Researcher: The target is a STAS/SEC14 domain-containing protein from Cytophagales: MVTRLLHETPVLALSHDEFTDWLYLEWYGAPTLAQVQESCAIIGQVLREDNTQKVLCDISQVVHPNQEAVQWALTEWLPTVRNVGLRYVAWVYSQHYIIGRETFDRLHVLLTDPVVAAFDDLASAYDWLQQQA

The starting design is a 65-residue minibinder: MTPLEQFIYLLSAKLERYKRRLSKKYGGEEVAKKVAKAKAQNYREIVKLFRRLKRSSSFFFFLFN

Folding the sequences together gives this model.
């Protein structure tokens, strides 16, 4: 009703928030690099088709870190979707994934298109993303 | 719809997906236990957003000027 589920895999629920007009990416478990790459291809297709400007990326339920997948997503995948209209990404850290946060914090501040901001809780991420033009 | 109402709907959908995924992996007692913890966390998230909206609202500015 308020959200529309677009795609679901063992590691991702991809939905559209009908009121905020953004994609909600909810990641689960212990995604492998291959699973992340497969999911990101689908997310990219949806971004191009829906002309969506905002993404809420929720990894709070990820229980086993995959730093290679995070690095790939930020350095290889995200540049491929910046030209399709994506402007803002809010990233919610996993409570189980402490070690990779320092690297992510350094890398995401270098991204200006799209802007990627990181948060320790969903409320803060939601509020920030809602405030972007 | 207000930002708080929108957030509550998002958390409700999130909880329903979490419960469904847990049911594929765990028995009913363990699912209920994990869902209860998730509901408590959702409540804390709702309170956090409410506090942020209250602090930034024009009501706060109006009341102190």
């Amino acid at each position: 009703m308020v959200t529309r589920l677009l795609h679901e895999t063992p590691v991702l629920a991809l939905s559209h928030d009908e009121f905020t007009d953004w994609l909600y990416l909810e990641w689960y478990g212990a995604p492998t690099l291959a699973q992340v790459q497969e999911s990101c291809a689908i997310i990219g297709q949806v971004l191009r088709e829906d002309n969506t400007q905002k993404v809420l990326c929720d990894i709070s339920q990820v229980v086993h870190p995959n730093q290679e997948a995070v690095q790939w997503a930020l350095t290889e995948w995200l540049p491929t979707v910046r030209n399709v209209g994506l402007r803002y990404v809010a990233w919610v850290y996993s409570q189980h994934y402490i070690i990779g946060r320092e690297t992510f914090d350094r890398l995401h501040v270098l991204l200006t298109d799209p802007v990627v901001a990181a948060f320790d809780d969903l409320a803060s991420a939601y509020d920030w993303l809602q405030q972007q033009a | 719809m207000t930002p708080l109402e929108q957030f509550i709907y998002l958390l409700s959908a999130k909880l329903e997906r979490y419960k469904r995924r847990l049911s594929k992996k765990y028995g009913g007692e363990e699912v209920a236990k994990k869902v209860a913890k998730a509901k408590a966390q959702n409540y804390r998230e709702i309170v956090k957003l409410f506090r942020r909206l209250k602090r930034s609202s024009s009501f706060f500015f109006f009341l102190f000027n």

How does it sit on the target?

Modeller: Every structure and binding outcome here is a computational prediction, not a measurement. Two binder helices form the interface. On the first, Phe7 and Leu10 rest against a patch made of target Tyr24, Leu122, Ala123 and Tyr126, while Lys14, Arg17, Arg20 and Arg21 pair with the target's acidic Glu8, Glu26 and Asp58. On the second, Glu45, Lys48, Leu49 and Arg52 follow the target from Asp121 to Asp127.

Researcher: Binder Leu10 lies against target Tyr24 and Tyr126. Suppose I say p.Leu10Ser would impair recognition. True?

Modeller: True, predicted recognition is severely impaired, and the mutation is dropped. No reliable binding pose emerges. Serine is probably too small and polar to fill the space beside those rings.

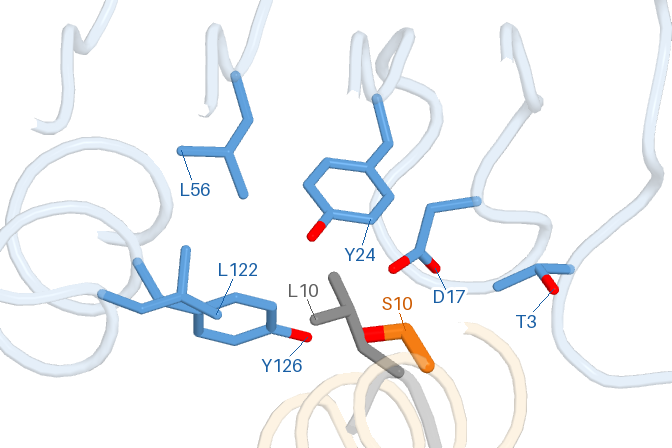
p.Leu10Ser laid onto the earlier pose near target Tyr24, Leu122 and Tyr126, with the old side chain gray, the new one orange and target residues blue. The close-ups each come from a single predicted structure, whose polar contacts are dashed; the text goes by what most predictions agree on, which may be fewer bonds.

Researcher: Binder Gln6 touches target Phe19 and hydrogen-bonds to Gln130. Does p.Gln6Lys retain less affinity than the starting design?

Modeller: No, it is predicted to hold more, and becomes the running best. Lysine keeps the Phe19 contact but loses the hydrogen bond, so the contacts do not explain the gain. Extra positive charge may suit this acidic target.

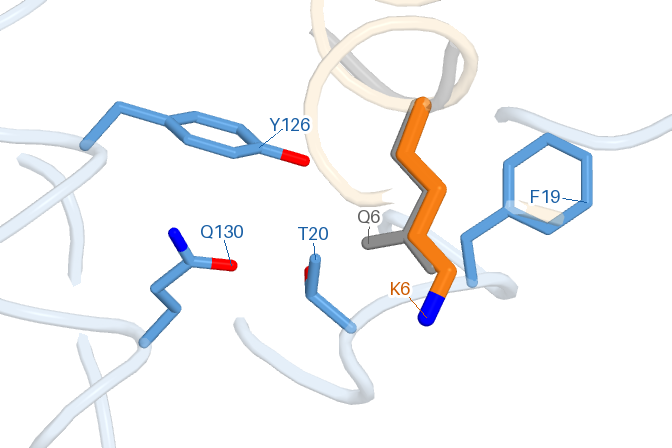
p.Gln6Lys with target Phe19, Thr20, Tyr126 and Gln130.

Researcher: Binder Phe7 sits on target Leu122, Ala123 and Tyr126. Binder Arg21 forms a salt bridge with target Glu8, touches Tyr28 and hydrogen-bonds to the backbone of Thr9 and Pro10. Could p.Phe7Leu with p.Arg21Trp give a tighter hold?

Modeller: No, the modelled hold is looser, so neither stays. Leu7 reaches only Ala123. Trp21 meets Tyr28, Gly29 and the Pro10 backbone, but has no charge for Glu8. Binder Lys14 also loses its salt bridge to target Glu26. Either mutation could be responsible.

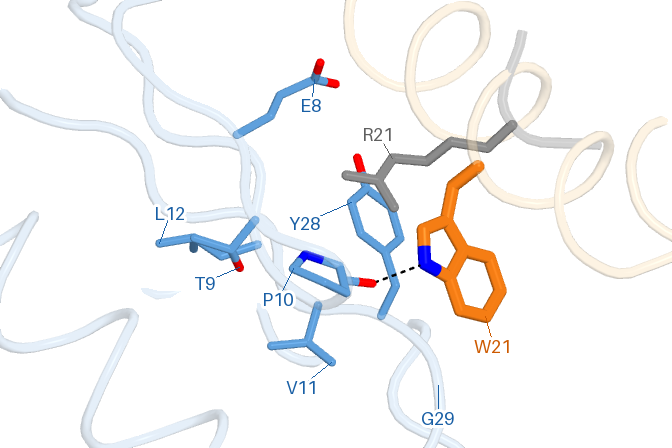
p.Arg21Trp with target Glu8, Pro10, Tyr28 and Gly29.

Researcher: Binder Lys48, on the second helix, lies against target Asp121 and forms a salt bridge with it. Does p.Lys48Tyr retain, exceed or fall short of the running best's binding?

Modeller: It falls short in the prediction and is set aside. Tyrosine still touches Asp121, but apparently gives up the charge pairing without gaining anything in return.

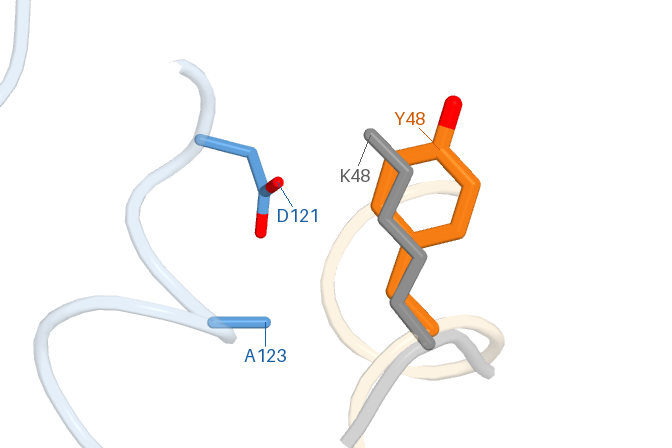
p.Lys48Tyr with target Asp121 and Ala123.

Researcher: Binder Arg52 hydrogen-bonds to target Ser124 and pairs with Asp127. Is p.Arg52Leu an improvement when combined with p.Phe7Trp, on the patch around target Ala123?

Modeller: No, it is a large predicted regression, and both are discarded. The binder finds no dependable placement. Tryptophan may crowd the patch, and leucine cannot make arginine's polar bonds, but this step cannot separate the two.

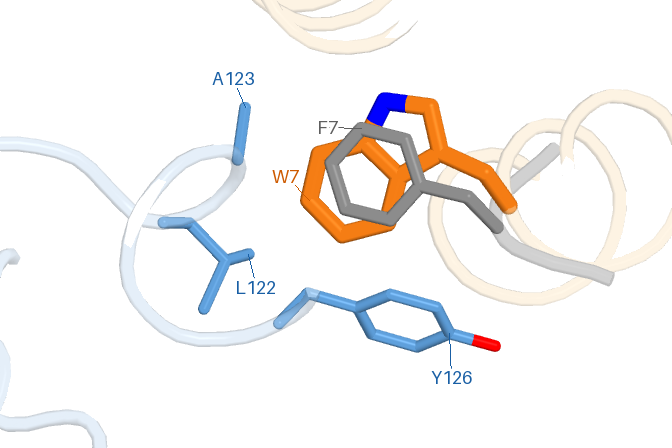
p.Phe7Trp with target Leu122, Ala123 and Tyr126.

Researcher: Binder Arg20 pairs with target Glu8, and binder Lys48 with Asp121. Binder Glu45 hydrogen-bonds to the backbone of target Leu122 and Ala123, despite the like charge of Asp121 nearby. Together, p.Arg20Lys, p.Glu45Ser and p.Lys48Ala would impair recognition. True?

Modeller: True, predicted recognition suffers, and none is kept. Lys20 has no lasting contact, Ser45 and Ala48 only graze Ala123, and binder Arg21 loses Glu8 too. Removing the repulsion at position 45 seems not to repay these combined losses.

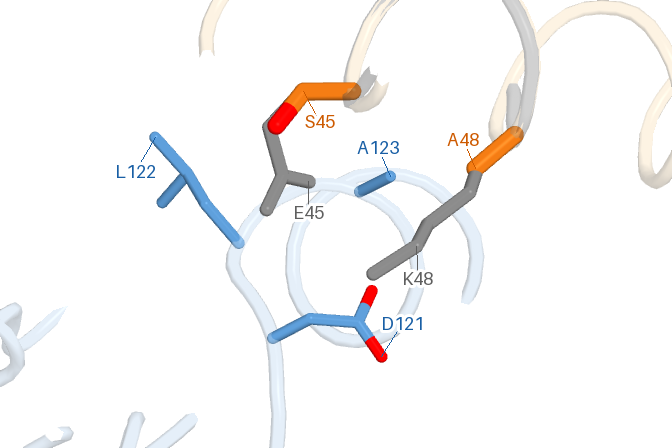
p.Glu45Ser and p.Lys48Ala with target Asp121, Leu122 and Ala123.

Researcher: Binder Arg21 holds target Glu8 and the adjoining loop, and Glu45 the backbone at target Leu122 and Ala123. Does p.Arg21Ala with p.Glu45Asn retain less affinity than the running best?

Modeller: Yes, far less by prediction, so both are dropped. No convincing complex forms. Shortening both side chains plausibly loosens two separate anchors at once.

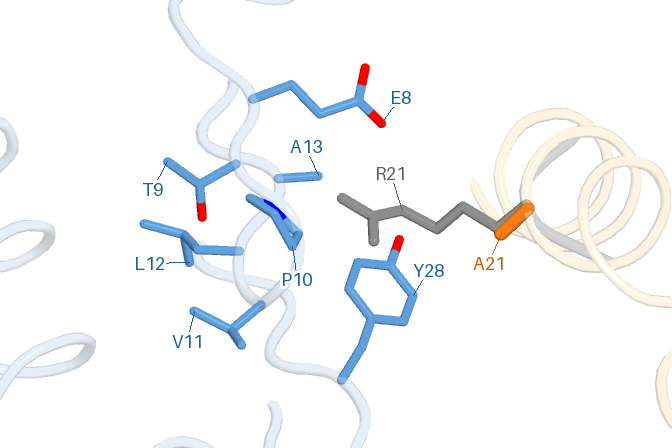
p.Arg21Ala laid onto the earlier pose near target Glu8, Thr9, Pro10 and Tyr28.

Researcher: Could p.Phe7Ile alone, replacing the ring that touches target Leu122, Ala123 and Tyr126, tighten the hold?

Modeller: No, the computed hold is much looser, and Phe7 stays. Isoleucine touches Ala123, Tyr126 and Asp127 but misses Leu122, while binder Glu45, Lys48 and Arg52 each lose some packing. A branched side chain seems a poor substitute for the flat ring, even though both are hydrophobic.

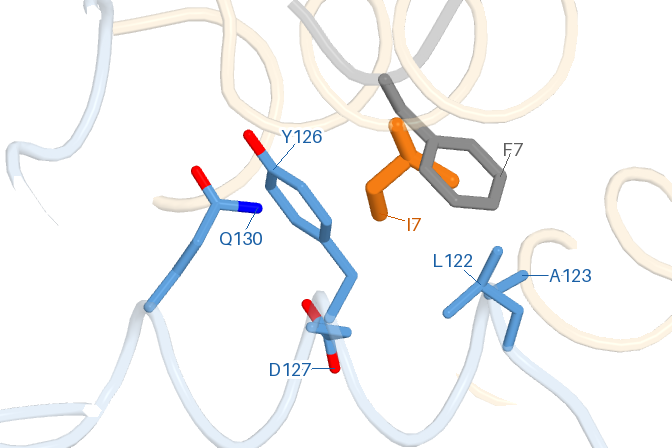
p.Phe7Ile with target Leu122, Ala123, Tyr126 and Asp127.

Researcher: Take p.Arg21Ser at the target Glu8 contact, p.Glu45Pro at the backbone hydrogen bonds, and p.Leu49Ala, where leucine rests on target Asp127. Does that variant retain, exceed or fall short of the running best's binding?

Modeller: It is predicted to fall far short, and is rejected. Its position on the target is uncertain. All three remove contacting side chains, and proline may also distort the second helix, so no single cause stands out.

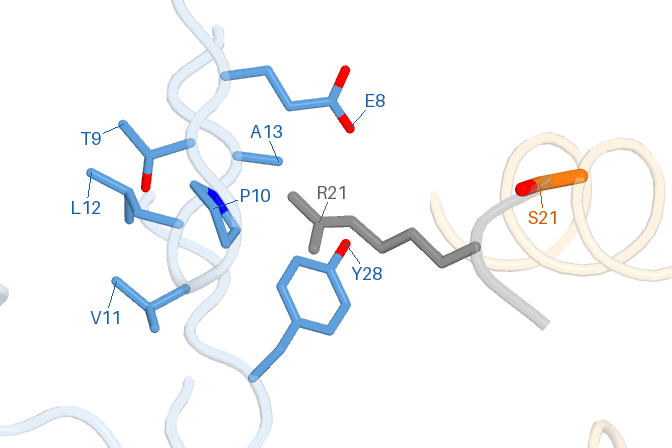
p.Arg21Ser laid onto the earlier pose near target Glu8, Thr9, Pro10 and Tyr28.

Researcher: Binder Pro3 only brushes target Tyr126 and Gln130, while Lys48 pairs with target Asp121. Does p.Pro3Leu with p.Lys48Ile improve binding?

Modeller: Yes, a predicted improvement, and both join the running best. Leu3 settles against Tyr126 and Gln130, and Ile48 touches Ala123 as well as Asp121. Added hydrophobic packing may outweigh the lost salt bridges, at position 48 and between binder Arg21 and target Glu8. Neither mutation can be credited alone.

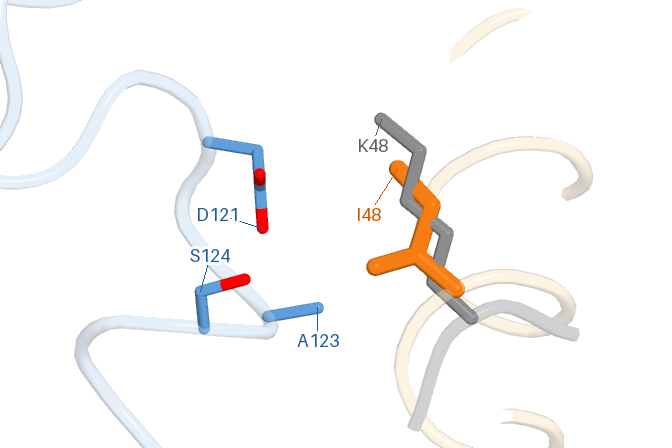
p.Lys48Ile with target Asp121, Ala123 and Ser124.

Researcher: Binder Leu3 now covers target Tyr126 and Gln130, Arg52 bonds to target Ser124 and Asp127, and binder Leu53 skims Asp127. Combining p.Leu3Glu, p.Arg52Asn and p.Leu53Phe would impair recognition. True?

Modeller: True, the predicted impairment is large, and all are dropped. Glu3 hydrogen-bonds to Gln130 but leaves Tyr126 and brings negative charge near Asp127. Asn52 and Phe53 hardly reach the target. Asp127 thus trades a positive partner for a negative neighbor, a likely cost.

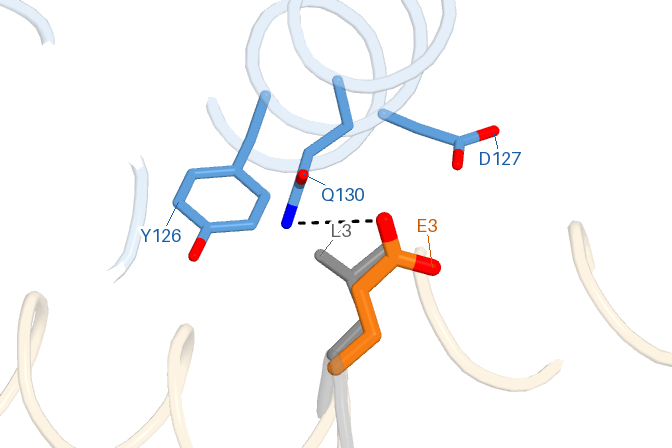
p.Leu3Glu with target Tyr126, Asp127 and Gln130.

Researcher: In the running best, binder Arg21's only steady contact is with target Tyr28. Does p.Arg21Tyr retain less affinity?

Modeller: Yes, much less is predicted, so arginine stays. The variant has no trustworthy pose. The Tyr28 contact alone does not explain such a loss; arginine's charge may matter near the target's acids even without a steady salt bridge.

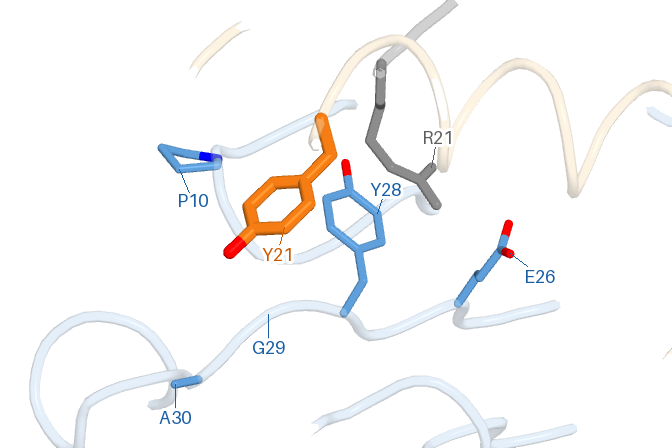
p.Arg21Tyr with target Pro10, Glu26 and Tyr28.

Researcher: Could p.Arg21Leu, at that same contact with target Tyr28, give a tighter hold?

Modeller: No, the modelled hold is far looser, and it too is discarded. Again no clear pose emerges. Both an aromatic and an aliphatic replacement fare badly, which suggests this site wants arginine's charge and hydrogen bonding.

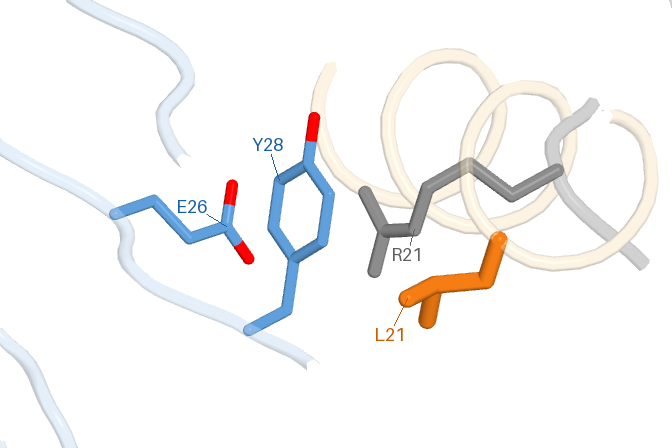
p.Arg21Leu with target Glu26 and Tyr28.

Researcher: Binder Leu10 touches target Tyr24 and Tyr126, whereas Ser58 and Leu63, in the binder's tail, have no stable target contact. Does p.Leu10Phe with p.Ser58Arg and p.Leu63Pro retain, exceed or fall short of the running best's binding?

Modeller: It exceeds it in the prediction, and all three carry forward. Phe10 keeps both tyrosines and adds Leu122. Binder Lys14 gains packing on target Tyr24 and Leu122, though it loses Asp58. Arg58 and Pro63 make no lasting contact. Fuller coverage by the ring is a plausible reason, consistent with the serine result, but it is not isolated here.

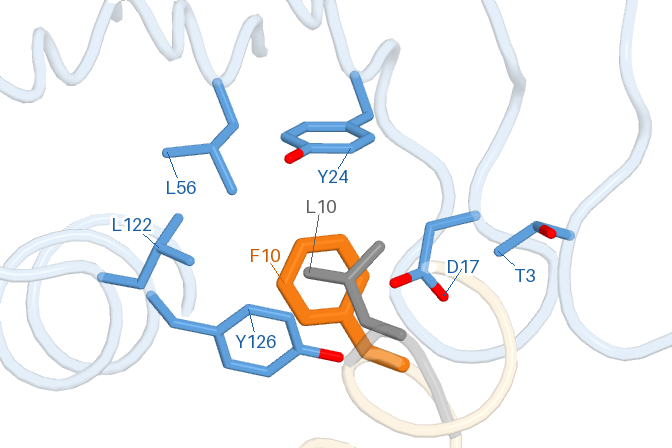
p.Leu10Phe with target Tyr24, Leu56, Leu122 and Tyr126.

Researcher: Binder Met1 touches target Phe19, Phe7 the patch around target Ala123, and Ala13 target Thr3. Do p.Met1Ile, p.Phe7Arg and p.Ala13Asn together improve binding?

Modeller: No, the predicted regression is large, and none stays. The binder has no well-defined placement. Putting arginine's charge on a hydrophobic patch is a likely problem, though the other mutations may contribute.

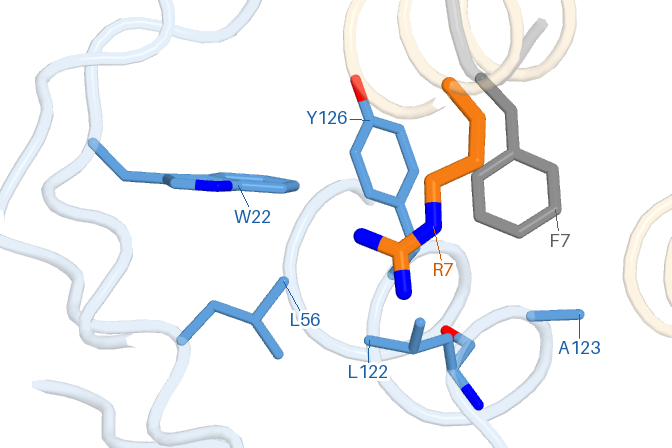
p.Phe7Arg laid onto the earlier pose near target Leu122, Ala123 and Tyr126.

Researcher: Binder Tyr18, on the first helix, has no persistent target contact. p.Tyr18Lys would impair recognition. True?

Modeller: Not true; predicted recognition stays about steady, and the running best is unchanged. Lys18 only grazes target Gln61, probably too lightly to matter. Binder Arg21, which has regained target Glu8 and the Pro10 backbone in the running best, trades them for a salt bridge with Glu26.

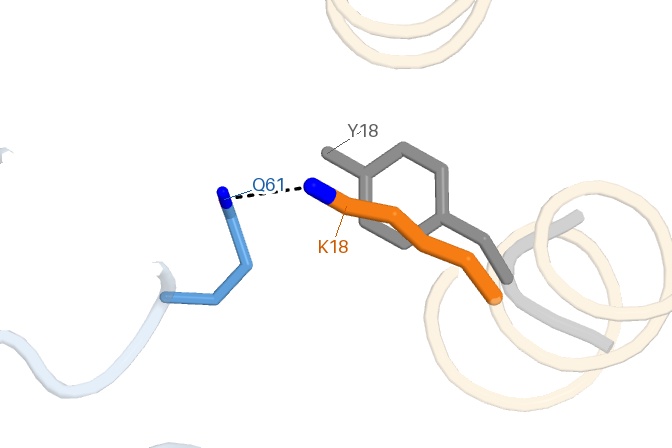
p.Tyr18Lys with target Gln61.

Researcher: Binder Glu16 has no regular partner on the target, while Arg52 holds target Ser124 and Asp127. Does p.Glu16Ala with p.Arg52Ala retain less affinity than the running best?

Modeller: Yes, far less is expected, and the pair is dropped. Neither alanine engages the target, and binder Arg21 loses its bond to target Pro10. The loss of Arg52's salt bridge and hydrogen bond is the likelier cause.

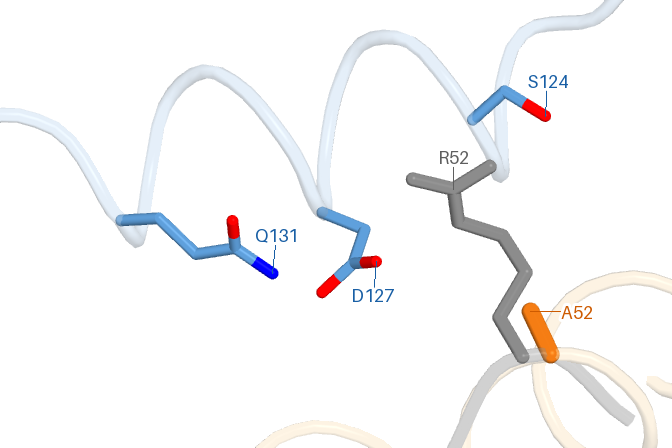
p.Arg52Ala with target Ser124, Asp127 and Gln131.

Researcher: Binder Ile8 and Glu16 on the first helix, and Phe60 in the tail, all lack steady target contacts. Could p.Ile8Lys, p.Glu16Ala and p.Phe60Asp tighten the hold?

Modeller: No, the predicted hold stays similar, and they are not adopted. The new residues also stay clear of the target. Since p.Glu16Ala is tolerated here, p.Arg52Ala looks more responsible for the previous step's loss.

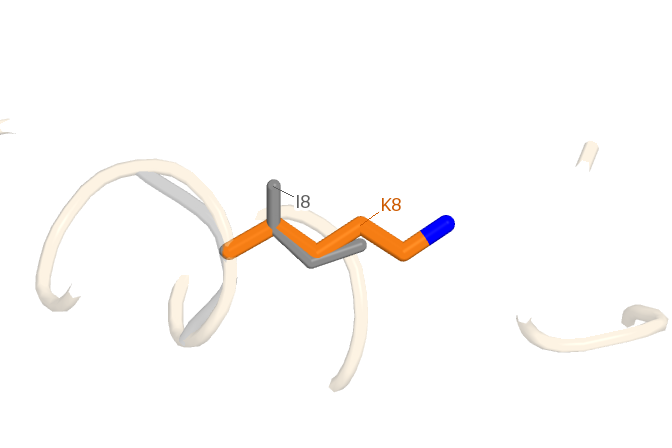
p.Ile8Lys, with no target residue close enough to be drawn.

Researcher: Which design is best overall?

Modeller: The one carrying p.Pro3Leu, p.Gln6Lys, p.Leu10Phe, p.Lys48Ile, p.Ser58Arg and p.Leu63Pro. It is predicted to bind far better than the start, with a confidently modelled interface.

Its sequence is: MTLLEKFIYFLSAKLERYKRRLSKKYGGEEVAKKVAKAKAQNYREIVILFRRLKRSSRFFFFPFN

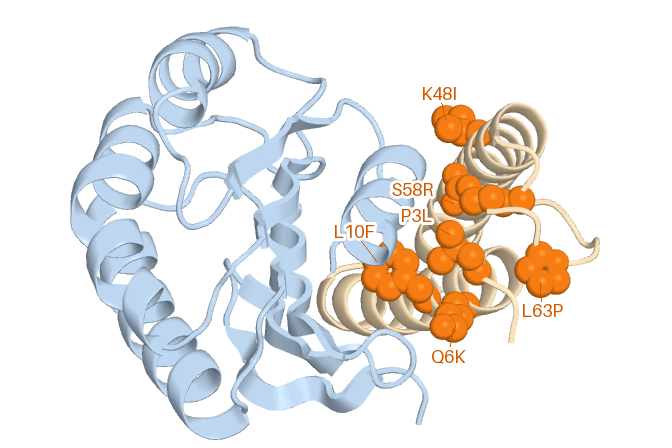
The whole final complex, with the target pale blue, the binder pale orange and side chains that differ from the start as orange spheres.

Researcher: What does this target want from a binder?

Modeller: The predictions favor a hydrophobic center flanked by positive charge. Binder Phe7 and Phe10 cover target Tyr24, Leu122, Ala123 and Tyr126. Leu3 and Ile48 extend that packing, although their benefit appears only as a pair, and lysine is preferred to glutamine at position 6.

Around the center, the predictions favor keeping binder Arg21 by target Glu8 and Tyr28, and binder Arg52 on target Ser124 and Asp127. Binder Lys14 and Arg17 pair with target Glu26, Arg20 with Glu8, and Glu45 bonds to the target backbone, though their individual value is untested.

They argue against replacing Phe7, a small polar residue at position 10, uncharged replacements at 21 or 52, tyrosine at 48 and, more tentatively, an acid near target Asp127. The changes tried at binder positions 8, 16, 18 and 60 appear tolerated, but bring no predicted gain.